How does an antibody grip a patch of oily side chains ringed by charges of both signs? That is the problem posed by this largely helical site on 2,4-dihydroxyhept-2-ene-1,7-dioic acid aldolase from Rhodobacterales. None of these binders has been made or assayed; all structures and binding effects are predictions.

Target: MTMTQTGTFRTPNASRYLQQLCKHFEHKIAVDYDDRKGKAALPSGEATLAASDEALTVTVSAEDDPGLERARFIVDDHLKRFAFREDCQGMDWRAD

Starting antibody Fv: VH: QVQLQESGPGLVKPSETLSLTCTVSGGSISGYSWSWIRQPPGKGLEWIGYIYSNGYTNYNPSLKSRVTISVDTSKKQFSLKLSSVTAADTAVYYCARGEDLFDYPGFDIWGQGTMVTVSS VL: QSALTQPASVSGSPGQSITISCTGTSSDGVSLNLVSWYQQHPGKAPKFMIYDVSKRPSGVSNRFSGSKSGNTASLTISGLQAEDEADYYCSSITRNGQYAFGGGTKLTVL

Predicted structure:
């Protein structure tokens, strides 16, 4: 059973972060992206990314809770690294 | 084979700054987190902090006010400065790499450790 | 004071199995789904033994296994051998990306 969870980070720089995340991920996994949308084959399952003028949105997927937590960790850790000048503390993850 | 080696003074006076360097050989520094971890004699492991190659740092909250970790990617080195040391900072200091499984949290490669004594 | 609690010591006889527990507290936000385990012999650096709760790095004996139930992760060593006598640490990460180690467990092989 595939589980998903969606996180949001409000920023005027969402497209830059989407591209930075996807560019970094493509060294390790299959990724397909442009300046507004992305897909990345994380170890736990596919993640999708979307950038608007106001926010970065990421949906992660996994087959179980441990996988979903790992997916959130991967995204949050990398986003905090790329967006540290905005004091990013990770995404705001919704319960799904 | 990736190897890590700590270097720096083994004796530091109270109130001074402890300064250590970790040299990475046999691999890439980018794409990993690089940690400092310490162990007082006869006691457990304490994570100090890490640095990523772009300069992002994350520190143990209990030490954050005294810790600076930096990286020199051209020399494949990262460093620790711990200010205002006391006898409580006497420990073996390790450098360590985060696991190469897409920034998996954990420490897959460790240096040998270097003993630092804080004493008058 | 550690966000991960381990027993101070455990003991077992050669050939038997022992289990070392690592219990988290929800107040510190430490994830038990991302637990790793380390073995440390006296005077040596820790050795990476288990990650992601139950996965073994290449070169680690299958006598070492990890599991999780509720708020407790466990390291099990089967077929206990004299060289397993060491200190064992669990570790995991908070939501803020900050690592924590358990206090360590001394394993004595009798």
């Amino acid at each position: 059973m595939t589980m998903t969870q969606t996180g949001t980070f409000r920023t005027p720089n969402a497209s830059r972060y989407l591209q930075q995340l996807c560019k970094h991920f493509e060294h390790k996994i299959a990724v397909d992206y442009d300046d507004r949308k992305g897909k990345a084959a994380l170890p736990s399952g596919e993640a999708t990314l979307a950038a608007s003028d106001e926010a970065l949105t990421v949906t992660v997927s996994a087959e179980d809770d441990p996988g979903l937590e790992r997916a959130r960790f991967i995204v949050d850790d990398h986003l905090k690294r790329f967006a540290f000048r905005e004091d990013c503390q990770g995404m705001d993850w919704r319960a799904d | 084979q990736v190897q890590l080696q700590e270097s720096g003074p083994g004796l530091v006076k109270p109130s001074e700054t402890l300064s250590l360097t970790c040299t990475v050989s046999g691999g890439s520094i980018s794409g990993y987190s690089w940690s400092w971890i310490r162990q007082p004699p006869g006691k457990g492991l304490e994570w100090i902090g890490y640095i990523y190659s772009n300069g992002y740092t994350n520190y143990n909250p209990s030490l954050k006010s005294r810790v600076t970790i930096s990286v020199d990617t051209s020399k494949k080195q990262f460093s620790l400065k711990l200010s205002s040391v006391t006898a409580a900072d006497t420990a073996v200091y390790y450098c360590a790499r985060g696991e190469d499984l897409f920034d998996y949290p954990g420490f897959d490669i460790w240096g040998q450790g270097t003993m630092v004594t804080v004493s008058s | 004071q550690s966000a991960l609690t381990q027993p101070a010591s455990v003991s077992g006889s050669p050939g038997q199995s022992i289990t070392i527990s690592c219990t988290g507290t929800s107040s510190d936000g430490v994830s038990l789904n991302l637990v790793s385990w380390y073995q440390q012999h006296p005077g040596k650096a820790p050795k990476f033994m288990i990650y992601d709760v139950s996965k073994r790095p290449s070169g680690v004996s299958n006598r070492f296994s990890g599991s999780k139930s509720g708020n407790t992760a466990s390291l099990t060593i089967s077929g206990l051998q004299a060289e397993d006598e060491a200190d064992y640490y669990c570790s995991s990460i908070t939501r803020n990306g900050q690592y924590a180690f358990g206090g360590g467990t001394k394993l004595t092989v009798l």

Numbering is sequential along each chain, not by an antibody scheme. Initially, heavy-chain Phe102 sits among the target's Phe25, Lys28, Ile29, Leu42, Pro43 and Ile74, while the light chain covers target Phe73. Each mutant is built on the template, the best design so far.

## Mutant 1

Problem: What does heavy-chain Tyr56Leu + light-chain Leu34Trp do?

Solution: Predicted affinity falls. In the template, Tyr56 of CDR-H2 lies against target Lys80, Arg81 and Phe84, and Leu34 of CDR-L1 meets target Phe73. The mutant cannot be placed reliably; either the lost ring or the added bulk could be responsible.

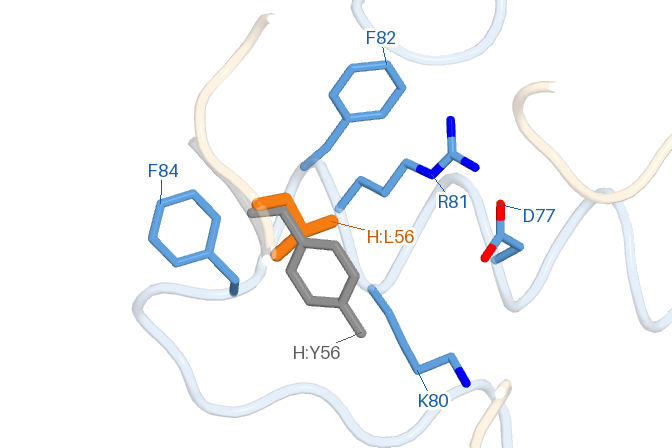
Heavy-chain Tyr56Leu overlaid on the template's pose near Lys80, Arg81 and Phe84, with the old side chain gray, the new one orange and target residues blue. The close-ups each come from a single predicted structure, whose polar contacts are dashed; the discussion ignores those that don't recur across predictions.

## Mutant 2

Problem: How about heavy-chain Tyr52Asn + heavy-chain Phe102Tyr + light-chain Asn33Asp?

Solution: The calculation disfavors it and finds no dependable pose. Asn52 gives up a ring resting on target Arg81, Tyr102 brings a hydroxyl to greasy surroundings, and Asp33 puts an acid where the amide bonded to target Glu69. Any could contribute.

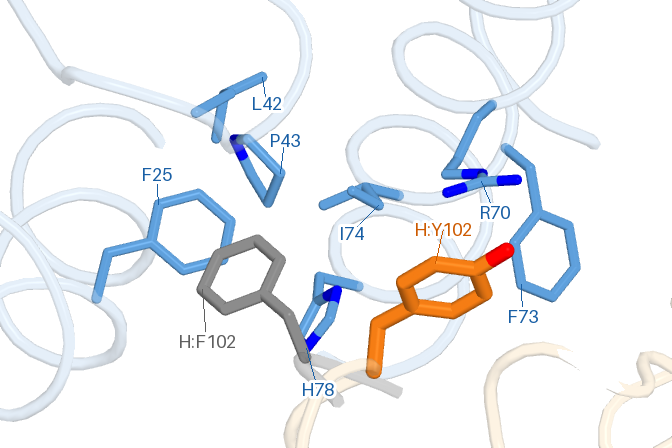
Heavy-chain Phe102Tyr among target Phe25, Leu42, Pro43 and Ile74.

## Mutant 3

Problem: What happens with heavy-chain Tyr52Asp alone?

Solution: It is expected to reduce affinity. The tyrosine hydrogen-bonds to target His24 and leans on Arg81. No trustworthy pose emerges, but a short acid probably cannot replace the ring's reach and surface.

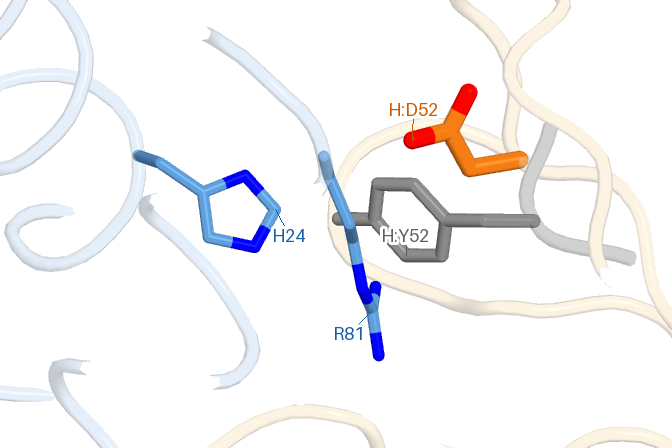
Heavy-chain Tyr52Asp beside target His24 and Arg81.

## Mutant 4

Problem: How does heavy-chain Phe102Ile + heavy-chain Asp103Leu + light-chain Arg95Lys fare?

Solution: Predicted affinity rises sharply, and this becomes the template. In CDR-H3, Ile102 settles against target Phe73, Ile74, Asp77 and His78. Where Asp103 had no lasting partner, Leu103 contacts target Lys28 and Ile74, and its backbone bonds to Arg70. Heavy-chain Glu99 and Asp100 gain polar links to target Lys28 and His24, respectively.

The light chain loses position 95's backbone bond to target Lys80 and its hydrogen bonds to Glu69, but also sheds a close approach between its Lys55 and the similarly charged target Arg70. The interface appears to resettle, and no single change can claim the credit.

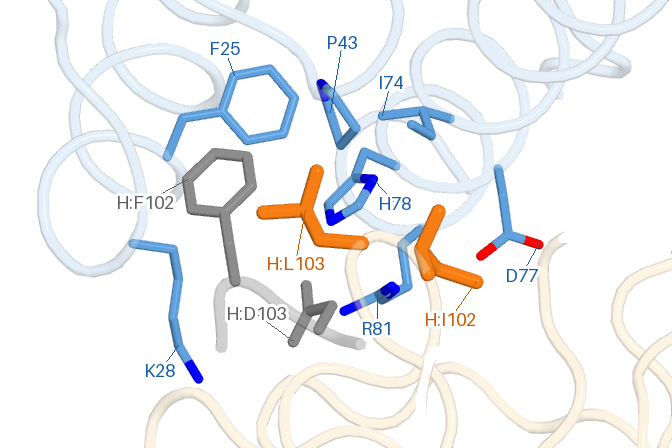
Heavy-chain Phe102Ile + Asp103Leu near target Lys28, Ile74 and His78, with the old binder overlaid on the new pose.

## Mutant 5

Problem: What follows from light-chain Gly97Phe, in CDR-L3?

Solution: The calculation favors it, so it stays. Glycine only grazes target Phe73 and Asp77, whereas phenylalanine presses against both, plus Asp76 and Lys80. The ring seems to fill vacant space along the helix, and light-chain Ser31 regains its bond to target Glu69.

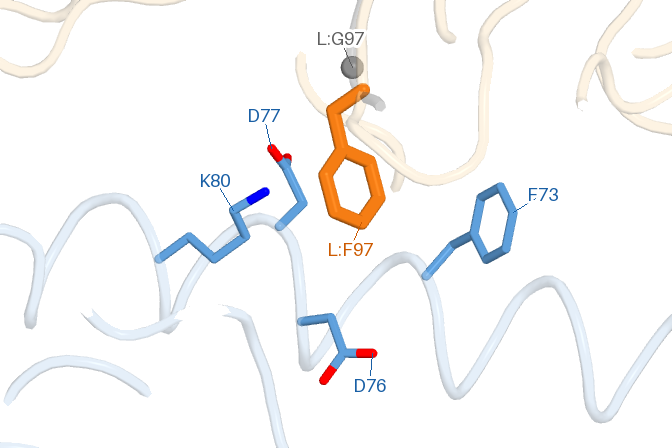
Light-chain Gly97Phe with target Phe73, Asp76, Asp77 and Lys80.

## Mutant 6

Problem: Where does heavy-chain Tyr56Glu + heavy-chain Leu101Asp + light-chain Lys95Tyr lead?

Solution: Predicted affinity falls steeply, with no reliable pose. Acids replace both Tyr56's ring and the leucine covering target Phe73 and Ile74. Burying charge is costly, a plausible explanation, though the change at the lightly engaged Lys95 may also matter.

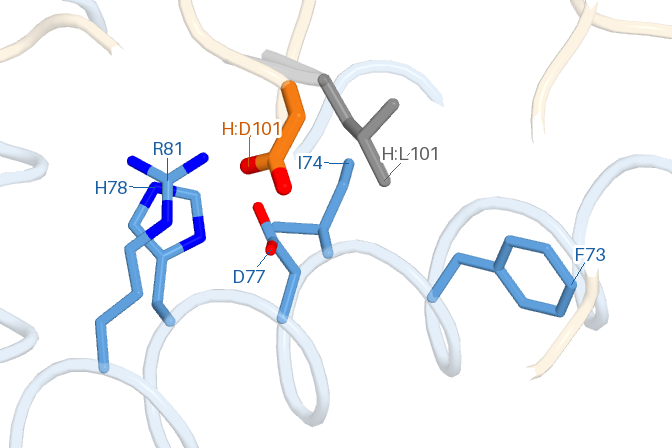
Heavy-chain Leu101Asp overlaid on the template's pose near target Phe73, Ile74 and Asp77.

## Mutant 7

Problem: On the current template, what does heavy-chain Tyr52Asp + light-chain Thr94Gly do?

Solution: The pair is disfavored by the calculation. Asp52 trades packing against target Arg81 for a salt bridge, while heavy-chain Asn54 loses its bond to that arginine's backbone. Position 94 only brushes target Phe73 either way. Charge pairing apparently does not make up for the ring.

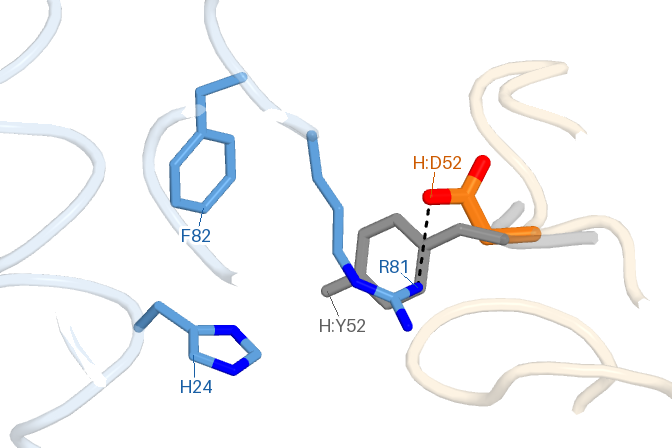
Heavy-chain Tyr52Asp with target His24, Arg81 and Phe82.

## Mutant 8

Problem: And heavy-chain Tyr52Arg + Leu101Tyr?

Solution: This is expected to reduce affinity greatly. The pose is uncertain, but Arg52 may repel target Arg81, which the tyrosine rested on, and Tyr101 may be too bulky for leucine's place against target Phe73 and Ile74.

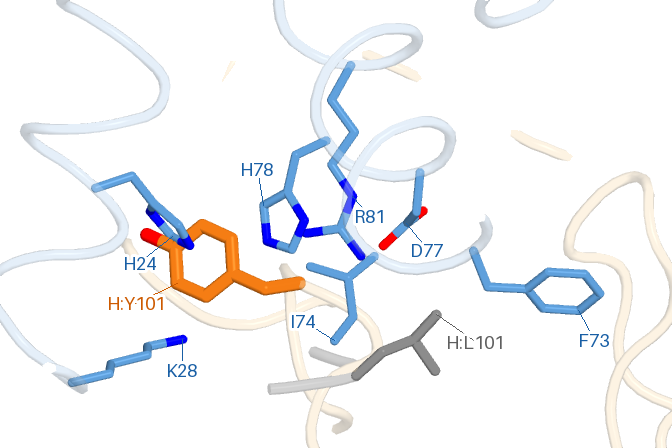
Heavy-chain Leu101Tyr overlaid on the template's pose near target Phe73, Ile74 and His78.

## Mutant 9

Problem: What is the effect of heavy-chain Glu99Trp?

Solution: Predicted affinity falls. Both side chains merely skim target Lys28, so the cost seems indirect. Heavy-chain Leu101 loses its backbone bond to target Arg70 and its contact with Phe73, while heavy-chain Asp100 approaches another acid, target Asp77.

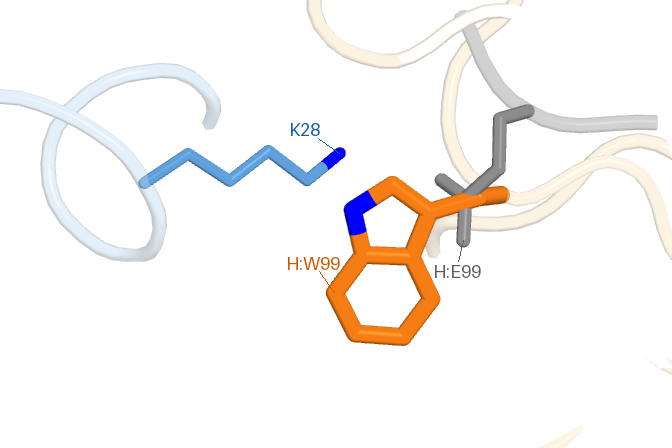
Heavy-chain Glu99Trp near target Lys28.

## Mutant 10

Problem: How does heavy-chain Asn54Trp compare?

Solution: The calculation strongly disfavors it. Asn54 hydrogen-bonds to the backbone of target Arg81 and touches Phe84. Tryptophan yields no convincing pose, perhaps because it cannot fit where the small amide does.

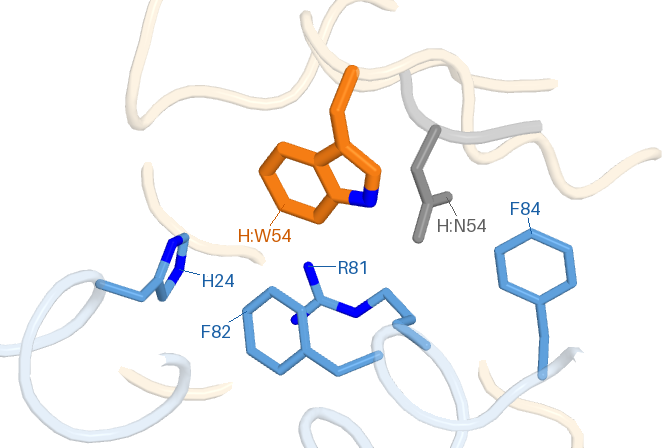
Heavy-chain Asn54Trp beside target Arg81 and Phe84.

## Mutant 11

Problem: What comes of heavy-chain Gly31Asp, in CDR-H1?

Solution: It is expected to enhance affinity greatly and joins the template. Glycine hardly reaches target His24, but aspartate rests against it and forms a hydrogen bond. This anchor may steady its neighbors: heavy-chain Tyr52 now bonds to target Arg81, and heavy-chain Ile102 reaches target Ile29 and Leu42.

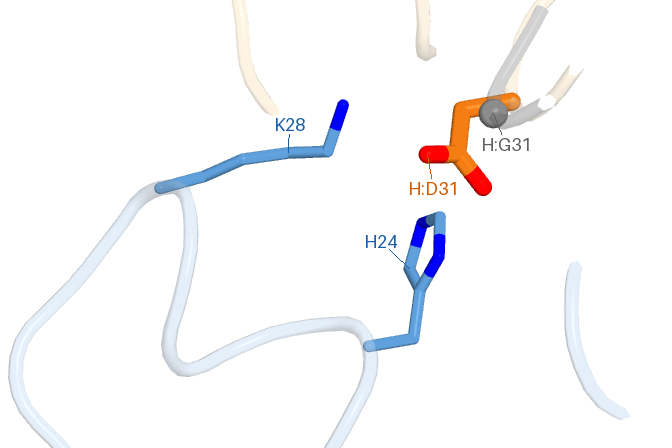
Heavy-chain Gly31Asp with target His24 and Lys28.

## Mutant 12

Problem: What about heavy-chain Tyr52Trp + light-chain Ser31Asn?

Solution: Predicted affinity holds about level, and the template stays. Trp52 still lies against target Arg81, without tyrosine's hydrogen bond, and Asn31 loses serine's bond to target Glu69. Heavy-chain Asp31 shifts from target His24 to His27 and Lys28. At position 52, an aromatic face may matter more than the hydroxyl.

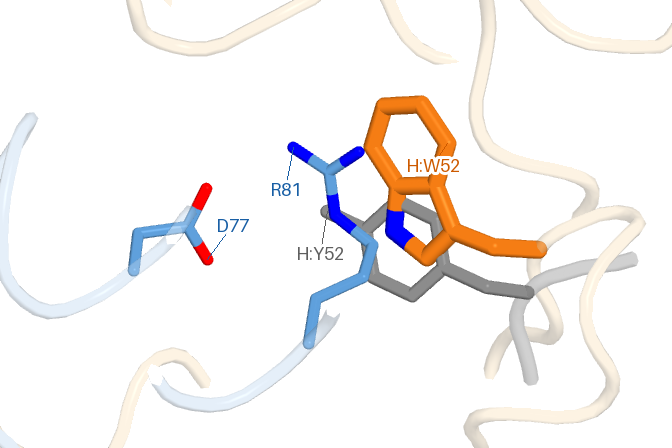
Heavy-chain Tyr52Trp near target Asp77 and Arg81.

## Mutant 13

Problem: What does heavy-chain Leu101Gly do?

Solution: Predicted affinity falls a long way. Leucine covers target Phe73, Ile74 and Asp77 and bonds to Arg70 through its backbone; glycine keeps only a glancing contact with Asp77. Lost nonpolar surface and a floppier loop are likely reasons.

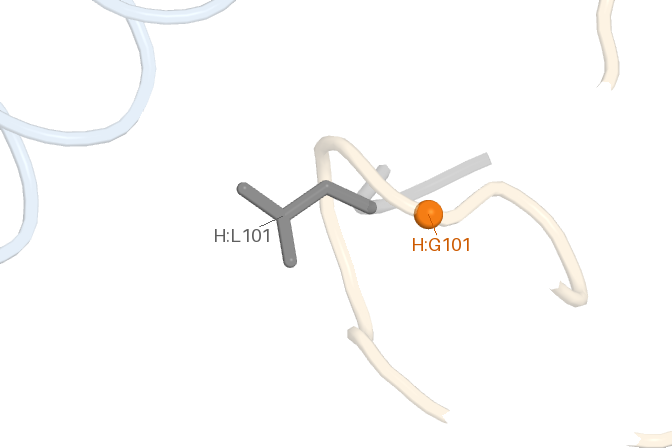
Heavy-chain Leu101Gly, with no target residue close enough to draw.

## Mutant 14

Problem: How does heavy-chain Tyr56Asn fare?

Solution: It is heavily disfavored by the calculation, with no settled pose. Tyrosine spans target Arg81 and Phe84. Together with the mutants carrying leucine or glutamate here, this suggests that the broad ring matters.

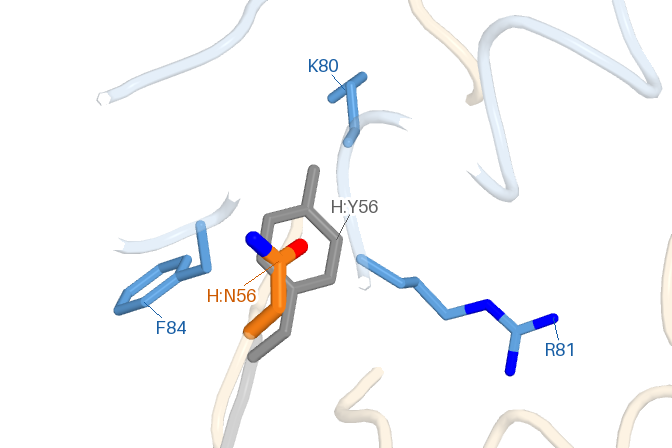
Heavy-chain Tyr56Asn beside target Lys80, Arg81 and Phe84.

## Mutant 15

Problem: What results from heavy-chain Leu103Asp + light-chain Leu32Met?

Solution: Predicted affinity rises, and both changes are kept. Leu103 simply leans on target Lys28, whereas aspartate forms a salt bridge with it and a backbone bond to Arg70. Position 32 has no lasting target contact before or after, so Asp103 is the likelier cause, though it is not isolated. The same aspartate lacked a steady partner at the start, so its role seems to depend on its neighbors.

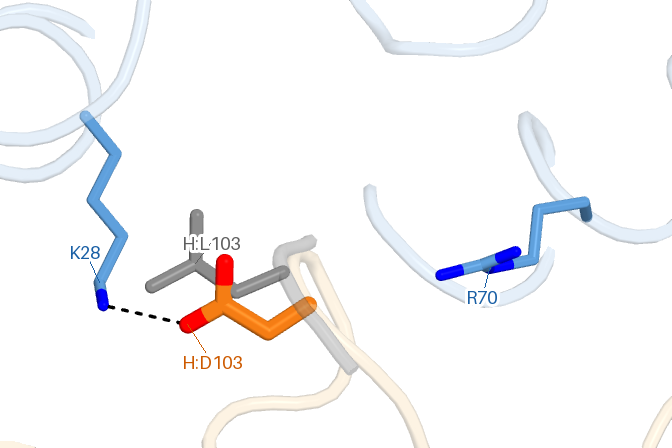
Heavy-chain Leu103Asp with target Lys28 and Arg70.

## What this target wants

Mutant 15 is the best design, with predicted affinity far above the start. It carries heavy-chain Gly31Asp + Phe102Ile and light-chain Leu32Met + Arg95Lys + Gly97Phe.

Final design: VH: QVQLQESGPGLVKPSETLSLTCTVSGGSISDYSWSWIRQPPGKGLEWIGYIYSNGYTNYNPSLKSRVTISVDTSKKQFSLKLSSVTAADTAVYYCARGEDLIDYPGFDIWGQGTMVTVSS VL: QSALTQPASVSGSPGQSITISCTGTSSDGVSMNLVSWYQQHPGKAPKFMIYDVSKRPSGVSNRFSGSKSGNTASLTISGLQAEDEADYYCSSITKNFQYAFGGGTKLTVL

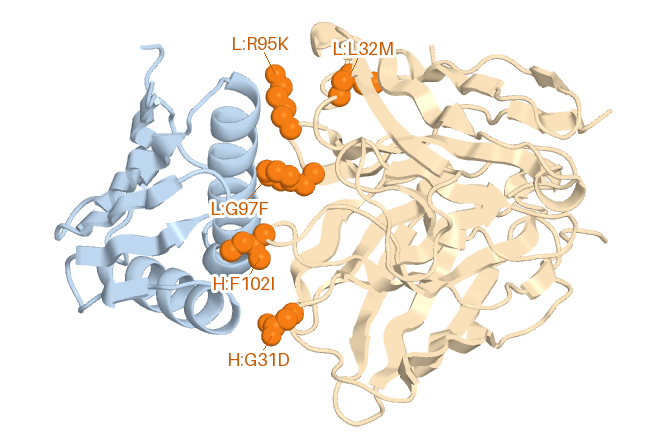
The final complex, with the target pale blue, the binder pale orange and side chains that differ from the start as orange spheres.

The predictions favor a nonpolar center: aliphatic heavy-chain Leu101 and Ile102 over target Phe25, Ile29, Phe73 and Ile74, with their backbones bonded to Arg70. Light-chain Leu34, Ile93 and an aromatic ring at 97 extend the cover over target Phe73.

At the rim, they favor heavy-chain acids at 31, 100 and 103, facing target His24, Arg81 and Lys28. Around target Arg81 and Phe84, they prefer heavy-chain aromatics at 52 and 56 with a small amide at 54.

They argue against swapping those rings for small or charged residues, putting tryptophan at heavy-chain 54 or 99, or giving up heavy-chain Leu101. In these models, acids do best where they add a polar partner while leaving the rings and the nonpolar center intact.